Reading a series of nanobody variants against the BMX PH domain

The target is the PH domain of mouse cytoplasmic tyrosine-protein kinase BMX: KSILEELLLKKSQQKKKMSPNNYKERLFVLTKTSLSYYEYDKMKRGSRKGSIEIKKIRCVEKVNLEEQTPVERQYPFQIVYKDGLLYVYASNEESRCQWLKALQKEIR

The starting nanobody, numbered sequentially rather than by an antibody scheme: QLQLVESGGGLVQAGGSLRLSCTASGSAFAMAWFRQGPGKEREFVAYIFVFLGNTYYADSVKGRFTISRDNAKNTLYLQMNSLKSEDTAVYYCAAIGSRPYDGPVWGKGTRVTVSS

Predicted starting complex, target first:
């Protein structure tokens, strides 16, 4: 049962250092136990591309990224977890704050 | 509140071309065209992601139809070339915001009739 679901832009993890930074549209789904993200195509949820157990998330916070995103007016935040870091971009400030509040509630 | 208004439908001979338009009154994350032919279920035609511009097409229209957007006009287009009688349908614009759980918003549709 989801607490929050939203289409967000995600900065892709690079497998090789020479790969360019990529951004992807992902459907993010927050539950009490996990944060998962999925491909979204044909107006429908696709395959799961990743999942992070809530208990492994250490913090979530707004960030100021100097790099330009593919589009203006994206609102980045980061999710720091045991095995890494995600950069996620919300479409507006209200959405970014909503995700921060929801994630902070569940990781406490 | 996202609202969609389609235009550009009409009667066209087989082999001809037609361009549909859909003007949106708000922000969308993705937009699409669907169609419903006589006696058929509504079927997917094409979609585009607003921010990154990635597109996808149903197999039946690949190579003949092109989806595009004019960001300044907040307008979605469907260029339909090499039209066939089986393309006859009511064409619907659809859009989703960043929260797809609410479901898509639909336009009222615009009718396309392809005569032989």
């Amino acid at each position: 049962k989801s607490i929050l679901e939203e289409l967000l832009l995600k900065k892709s993890q690079q497998k090789k250092k020479m790969s360019p930074n990529n951004y992807k549209e992902r459907l993010f789904v927050l539950t009490k136990t996990s944060l998962s993200y999925y491909e979204y195509d044909k107006m429908k949820r696709g395959s799961r591309k990743g999942s992070i157990e809530i208990k492994k998330i250490r913090c979530v916070e707004k960030v100021n990224l100097e790099e330009q995103t593919p589009v203006e007016r994206q609102y980045p935040f980061q999710i720091v977890y045991k095995d890494g870091l995600l950069y996620v971009y919300a479409s507006n400030e209200e959405s970014r704050c909503q995700w921060l509040k929801a994630l902070q509630k569940e990781i406490r | 509140q996202l609202q969609l208004v389609e235009s550009g439908g009409g009667l066209v001979q087989a082999g001809g071309s037609l361009r549909l338009s859909c003007t949106a009154s708000g922000s969308a994350f993705a937009m699409a065209w669907f169609r419903q032919g006589p006696g058929k279920e509504r079927e997917f035609v094409a979609y585009i992601f607003v921010f990154l511009g990635n597109t996808y097409y149903a197999d039946s229209v690949k190579g003949r139809f092109t989806i595009s957007r004019d960001n300044a006009k907040n307008t979605l287009y469907l260029q339909m070339n090499s039209l066939k009688s089986e393309d006859t349908a009511v064409y619907y614009c659809a859009a989703i915001g960043s929260r797809p759980y609410d479901g898509p918003v639909w336009g009222k549709g615009t009718r396309v009739t392809v005569s032989s």

Nothing here has been assayed; every structure and every effect on binding is a model's prediction.

Problem: With F49K, would the binder hold the target more firmly?

Solution: No, it is predicted to hold less firmly. The binder's Phe49 rests against target Glu25 and Tyr40. Lysine might seem a good partner for the glutamate, but this design cannot be placed reliably on the target, suggesting that the ring's broad surface matters more than a complementary charge. The starting design remains the current lead.

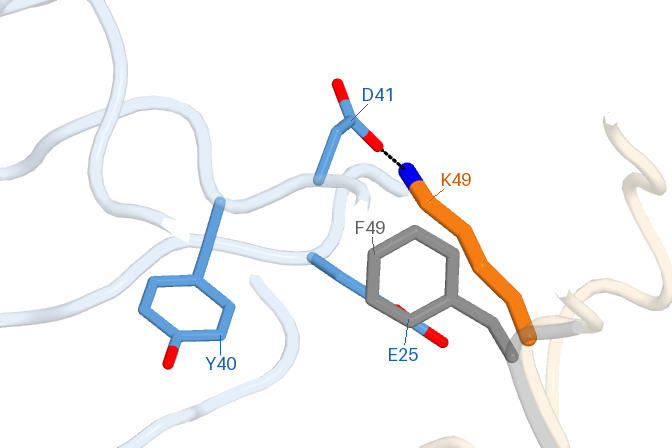
F49K near target Glu25, Tyr40 and Asp41, with the old side chain gray, the new one orange and target residues blue. In every panel, a dashed line is a polar contact in that particular model; the text follows the consensus of the predictions, so the two can differ.

Problem: Does a design with F49Y, F51L and S98R bind more tightly than the current lead?

Solution: No, predicted binding is weaker. The binder shifts: its residue 49 keeps target Glu25 but loses Tyr40, and its residue 51 moves from target Val71 to Ser91. Binder Ser98 hydrogen-bonds to target Glu6 and pairs backbone to backbone with Leu7, whereas arginine only grazes target Glu5. No single change can be blamed, and none is kept.

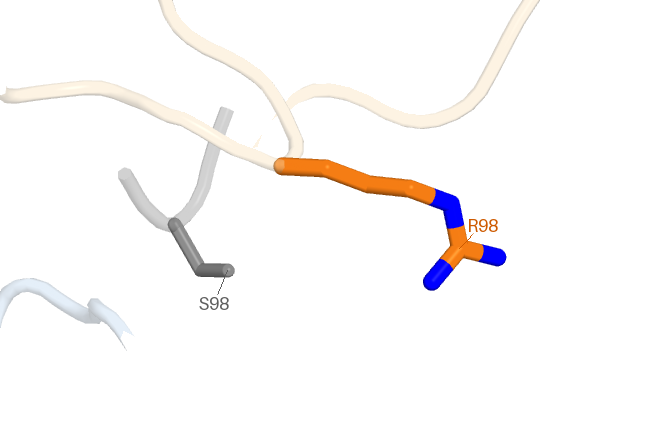
S98R, with the old binder laid onto the new pose.

Problem: Does Y56N do anything to binding at all?

Solution: Not really, it is modelled as neutral. Binder Tyr56 has no lasting contact with the target, and asparagine merely brushes target Asp41. Little is lost or gained, and the current lead stands.

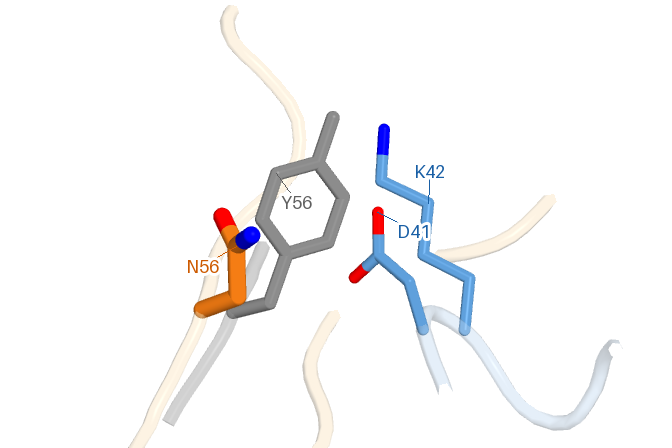
Y56N beside target Asp41 and Lys42.

Problem: What is the verdict on S98Q?

Solution: It is predicted to be strongly detrimental. Binder Ser98 bonds to target Glu6 and Leu7, but with glutamine no dependable binding arrangement emerges. Backbone pairing draws two chains close together, so a longer side chain may be hard to accommodate even when it is polar. Serine stays.

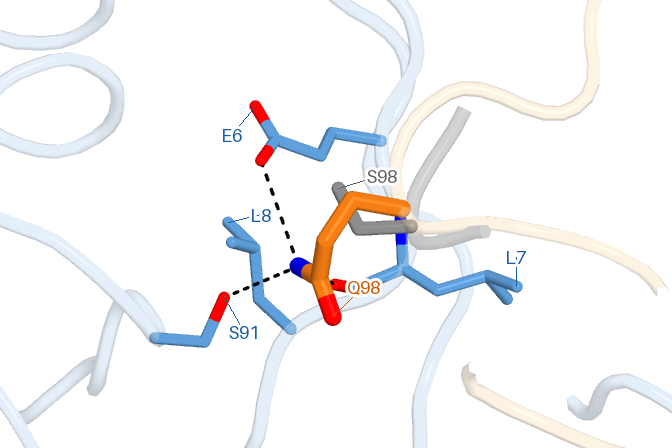
S98Q with target Glu6, Leu7, Leu8 and Ser91.

Problem: Which binds more strongly, the current lead or a design with F51M, G97L and S98R?

Solution: The current lead, by a wide computed margin. Its Phe51 meets target Val71, its Gly97 skims target Leu7, and its Ser98 bonds to that same strand. The variant has no trustworthy placement and is dropped. Two bulky neighbours could crowd the strand, though their effects cannot be separated from that of F51M.

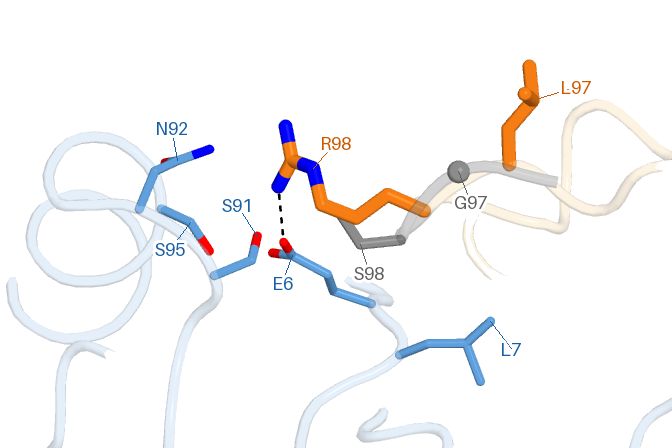
S98R and G97L with target Glu6, Leu7, Ser91, Asn92 and Ser95.

Problem: Would F49K, A94W and S98V together give the binder a firmer hold?

Solution: No, a far looser hold is expected. The model settles on no clear complex. Besides repeating the unfavorable lysine, this design removes the binder's serine hydroxyl near target Glu6 and puts tryptophan where binder Ala94 just reaches target Met43. The tryptophan's own effect is unknown, and all three changes are discarded.

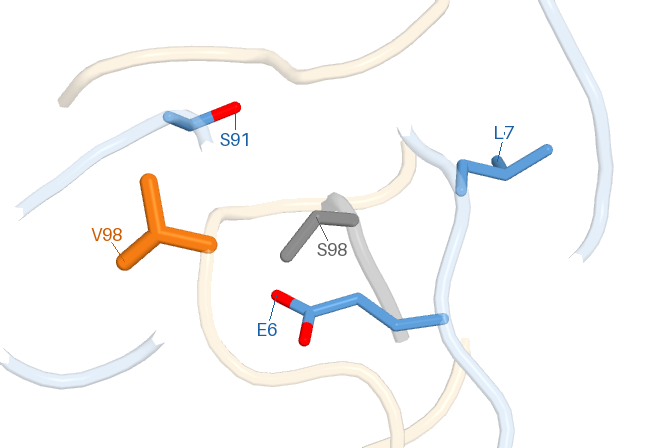
S98V with target Glu6, Leu7 and Ser91, the variant laid onto the earlier design's pose.

Problem: Does S98V alone make the binder bind more tightly?

Solution: No, computed binding is weaker. Valine preserves the backbone bond to target Leu7 and still lies against Glu6, but has no hydroxyl to hydrogen-bond with that glutamate. Contacts elsewhere shift a little, yet the missing bond is the likeliest cost. The current lead keeps serine.

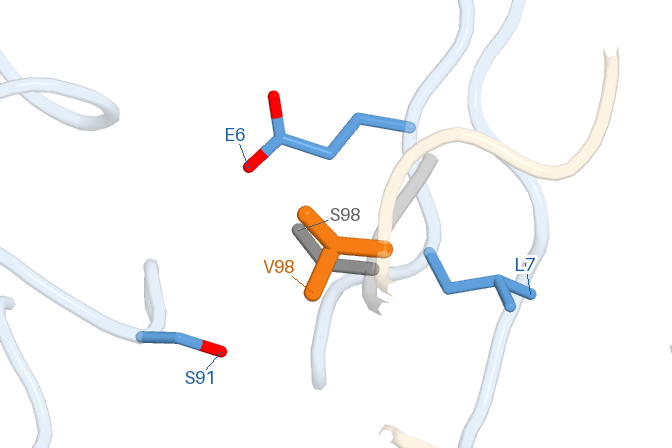
S98V beside target Glu6, Leu7 and Ser91.

Problem: Does F29Y have any effect on binding?

Solution: Not really, the prediction is about the same. Binder Phe29 covers target Leu7, Leu8 and Glu25, and tyrosine retains all but Leu8. Meanwhile binder Tyr47 gains target Met43, and binder Ile96 loses target Leu7. These exchanges may roughly cancel, and the change is not adopted.

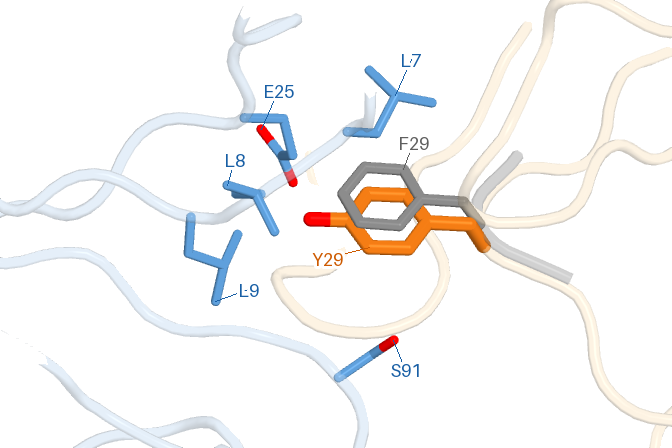
F29Y among target Leu7, Leu8, Leu9, Glu25 and Ser91.

Problem: What is the verdict on F51V?

Solution: It is predicted to be highly beneficial. Binder Phe51 leans only on target Val71, whereas valine nestles against target Leu9, Pro70 and Gln74. A compact, branched side chain apparently fits a spot that the ring cannot, so a smaller residue can engage more of the target. Although binder Ile96 loses touch with target Leu7, this design becomes the current lead.

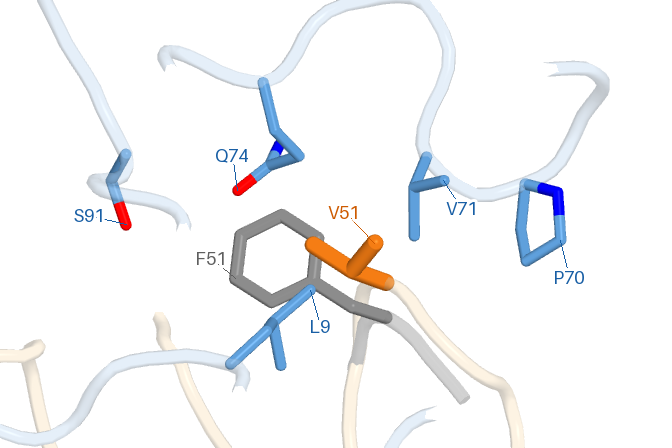
F51V with target Leu9, Pro70, Val71, Gln74 and Ser91.

Problem: With Val51 now in the binder, which binds more strongly, the current lead or its F29Y variant?

Solution: The current lead is predicted to be stronger. Tyrosine again gives up target Leu8, and this time binder Val51 also loses target Pro70. The added hydroxyl may disturb the valine's fit, which would explain why a change tolerated earlier now carries a cost. The binder keeps Phe29.

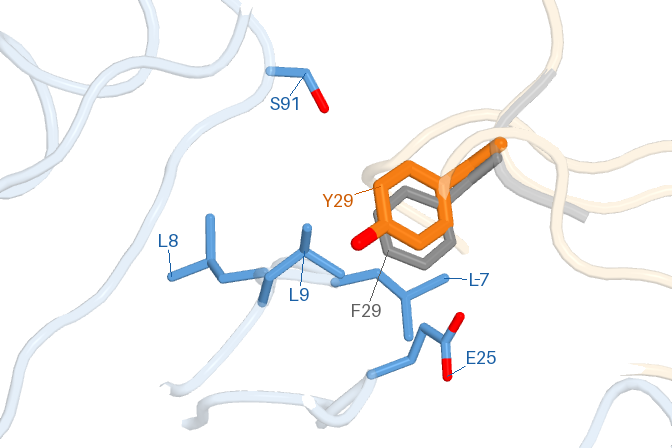
F29Y beside target Leu7, Leu8, Leu9, Glu25 and Ser91.

Problem: With L52I, I96E and R99K, would the binder hold on more firmly?

Solution: No, its modelled hold is much weaker. In the current lead, Leu52 spans target Leu9, Tyr23, Lys24, Glu25 and Pro70. Binder Ile96 meets target Tyr40 and Met43, while binder Arg99 forms a salt bridge with target Glu6 and a hydrogen bond with target Gln98. The variant yields no reliable complex and is set aside. Placing glutamate against a largely nonpolar patch is one plausible cause, but any of the changes could contribute.

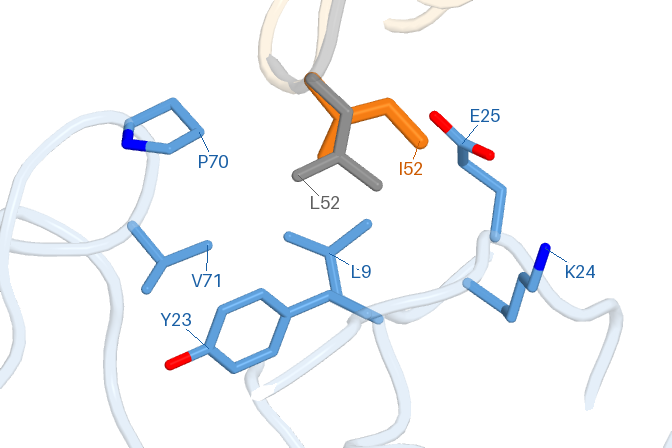
L52I with target Leu9, Tyr23, Lys24, Glu25, Pro70 and Val71, the variant laid onto the earlier design's pose.

Problem: Does adding Y56N to the current lead tighten binding?

Solution: No, predicted binding is essentially unchanged. Binder Tyr56 still has no consistent partner, and asparagine only skims target Asp41 and Lys42. Being near charged residues seems to offer little without a bond to them. The current lead stands.

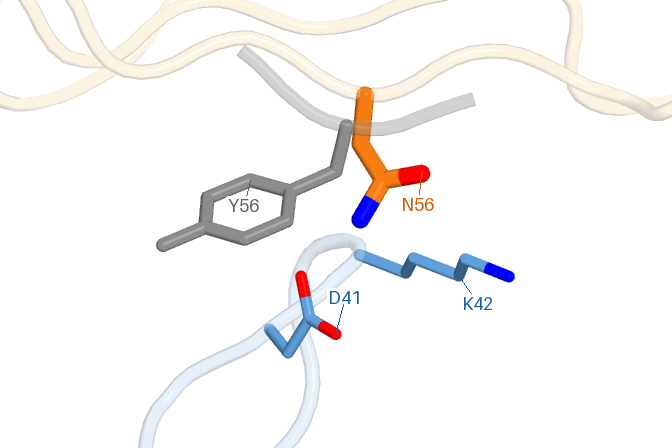
Y56N near target Asp41 and Lys42.

Problem: Do A30R, V51L and R99A together do anything to binding?

Solution: Yes, they are predicted to weaken it greatly. Arginine adds bulk and charge where binder Ala30 grazes target Met43, leucine enlarges the side chain fitted against target Leu9, Pro70 and Gln74, and alanine cannot make binder Arg99's bonds to target Glu6 and Gln98. With no dependable structure to inspect, the cause stays unresolved. None is kept.

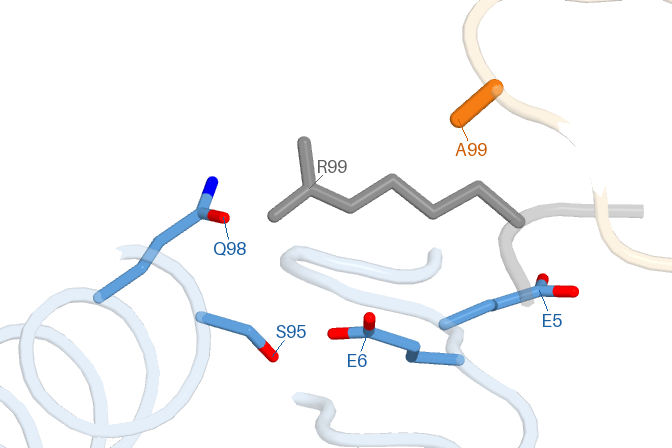
R99A with target Glu5, Glu6, Ser95 and Gln98, the variant laid onto the earlier design's pose.

Problem: What is the verdict on I96R?

Solution: It is computed to be detrimental. Arginine keeps isoleucine's contacts with target Tyr40 and Met43, reaches Leu7 and adds a hydrogen bond to Tyr40. However, binder Pro100 leaves target Leu27 and Tyr40 and picks up Glu5. The local gains probably fail to repay that lost packing, so isoleucine stays.

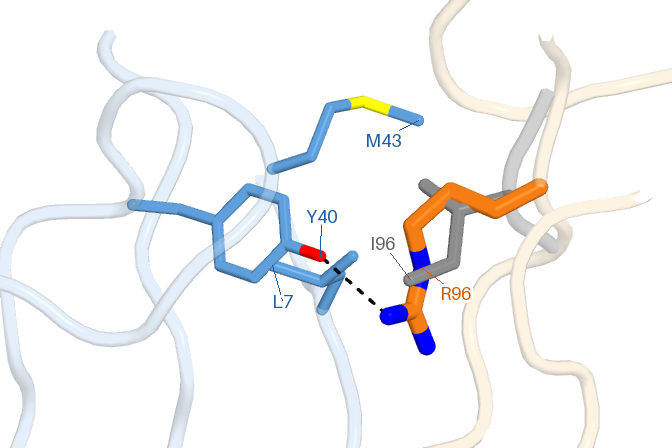
I96R beside target Leu7, Tyr40 and Met43.

Problem: Rank a design with N54H, Y56N and P104I against the current lead: which binds more strongly?

Solution: The variant appears stronger in the model. Binder Asn54 hardly reaches target Glu25, but histidine lies against it and forms a hydrogen bond. Binder Asn56 now hydrogen-bonds to target Asp41, and binder Ile104 brushes target Met43, both from positions that lacked steady contact. Binder Arg99 loses its salt bridge to target Glu6. Since Y56N alone is neutral, the gain seems to need at least one of its companions. All three pass into the new current lead.

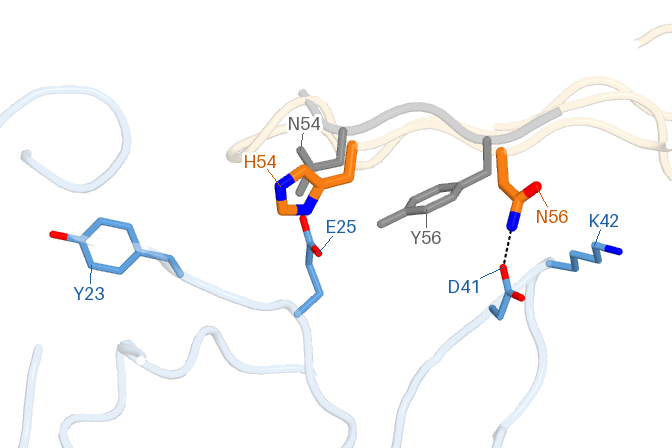
N54H and Y56N with target Tyr23, Glu25, Asp41 and Lys42.

Problem: Would I96Q give the binder a firmer hold?

Solution: No, it is expected to hold about as firmly as before. Like isoleucine, glutamine sits against target Tyr40 and Met43, and it adds a hydrogen bond to Tyr40. Binder Tyr47 and Ile104 gain contact with target Met43, but the former loses its bond to target Asp41. The trade appears even, and the current lead is retained.

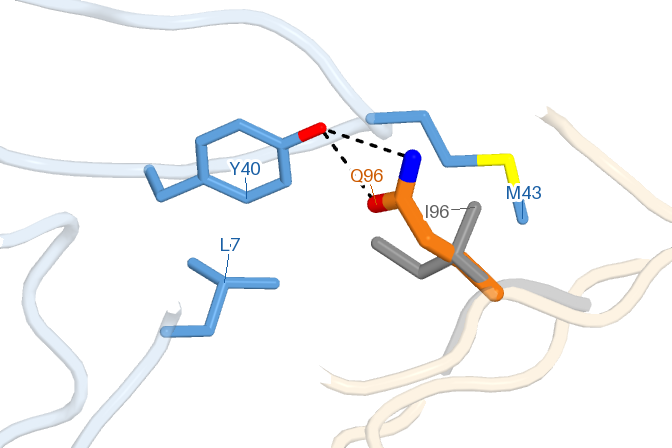
I96Q beside target Leu7, Tyr40 and Met43.

Problem: Does the Y47L design bind more tightly than the current lead?

Solution: Yes, tighter binding is predicted. Binder Tyr47 touches target Asp41 and Lys42 and hydrogen-bonds to the aspartate, while leucine settles against target Met43, a natural hydrophobic partner. Binder Phe49 also regains target Tyr40, and binder Asn56 adds a hydrogen bond to the backbone of target Lys42. The smaller side chain may let its neighbours seat more closely. This design becomes the current lead.

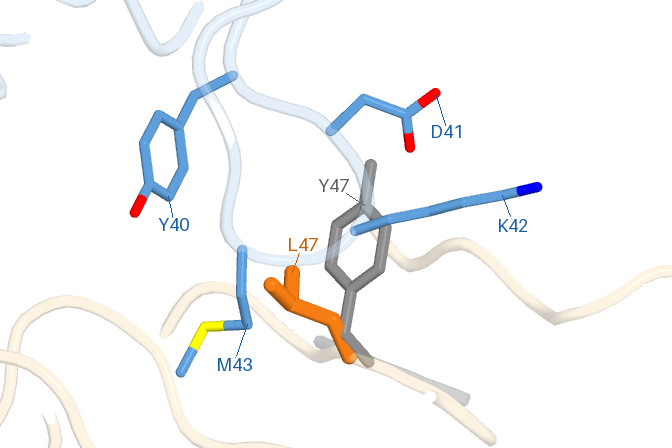
Y47L with target Tyr40, Asp41, Lys42 and Met43.

The best design of the series carries Y47L, F51V, N54H, Y56N and P104I, and is predicted to bind far better than the start, with a confidently modelled interface: QLQLVESGGGLVQAGGSLRLSCTASGSAFAMAWFRQGPGKEREFVALIFVVLGHTNYADSVKGRFTISRDNAKNTLYLQMNSLKSEDTAVYYCAAIGSRPYDGIVWGKGTRVTVSS

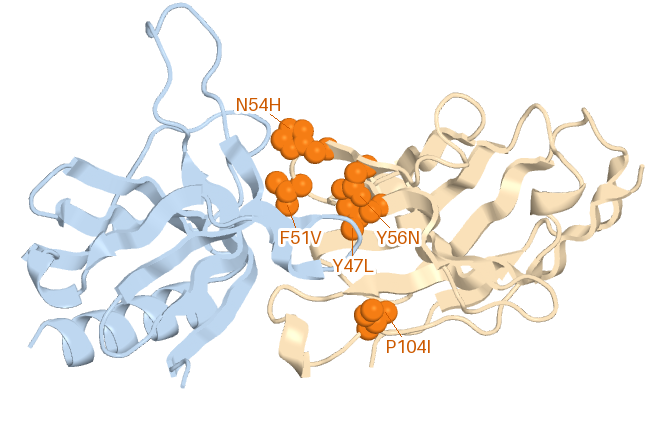
The whole final complex, with the target pale blue, the binder pale orange and side chains that differ from the start as orange spheres.

The predictions favor a binder that lays well-sized hydrophobic side chains across the target's strands and adjoining loops. Binder Phe29 covers target Leu7 to Leu9 and Glu25, and binder Phe49 covers target Glu25 and Tyr40. A compact valine at binder position 51, the clearest single gain, fits target Leu9, Pro70 and Gln74. Binder Leu47, Ile96 and Ile104 join Ala32 and Phe34 around target Met43, with uncharged glutamine also tolerated at 96. Binder Leu52 and Pro100 make broad contacts too, although neither is varied alone.

Among polar contacts, the predictions favor a small serine at binder position 98, bonded to target Glu6 and paired with the backbone of Leu7. The best design also offers hydrogen-bonding partners to the target's other acidic residues, with binder His54 at target Glu25 and binder Asn56 at target Asp41, though their benefit is seen only in combination.

On the binder, the predictions argue against lysine at 49, arginine at 96, glutamine or valine at 98, and tyrosine at 29 once Val51 is present. An extra charge or hydrogen bond does not appear worth having on this target when it disturbs the packing around it.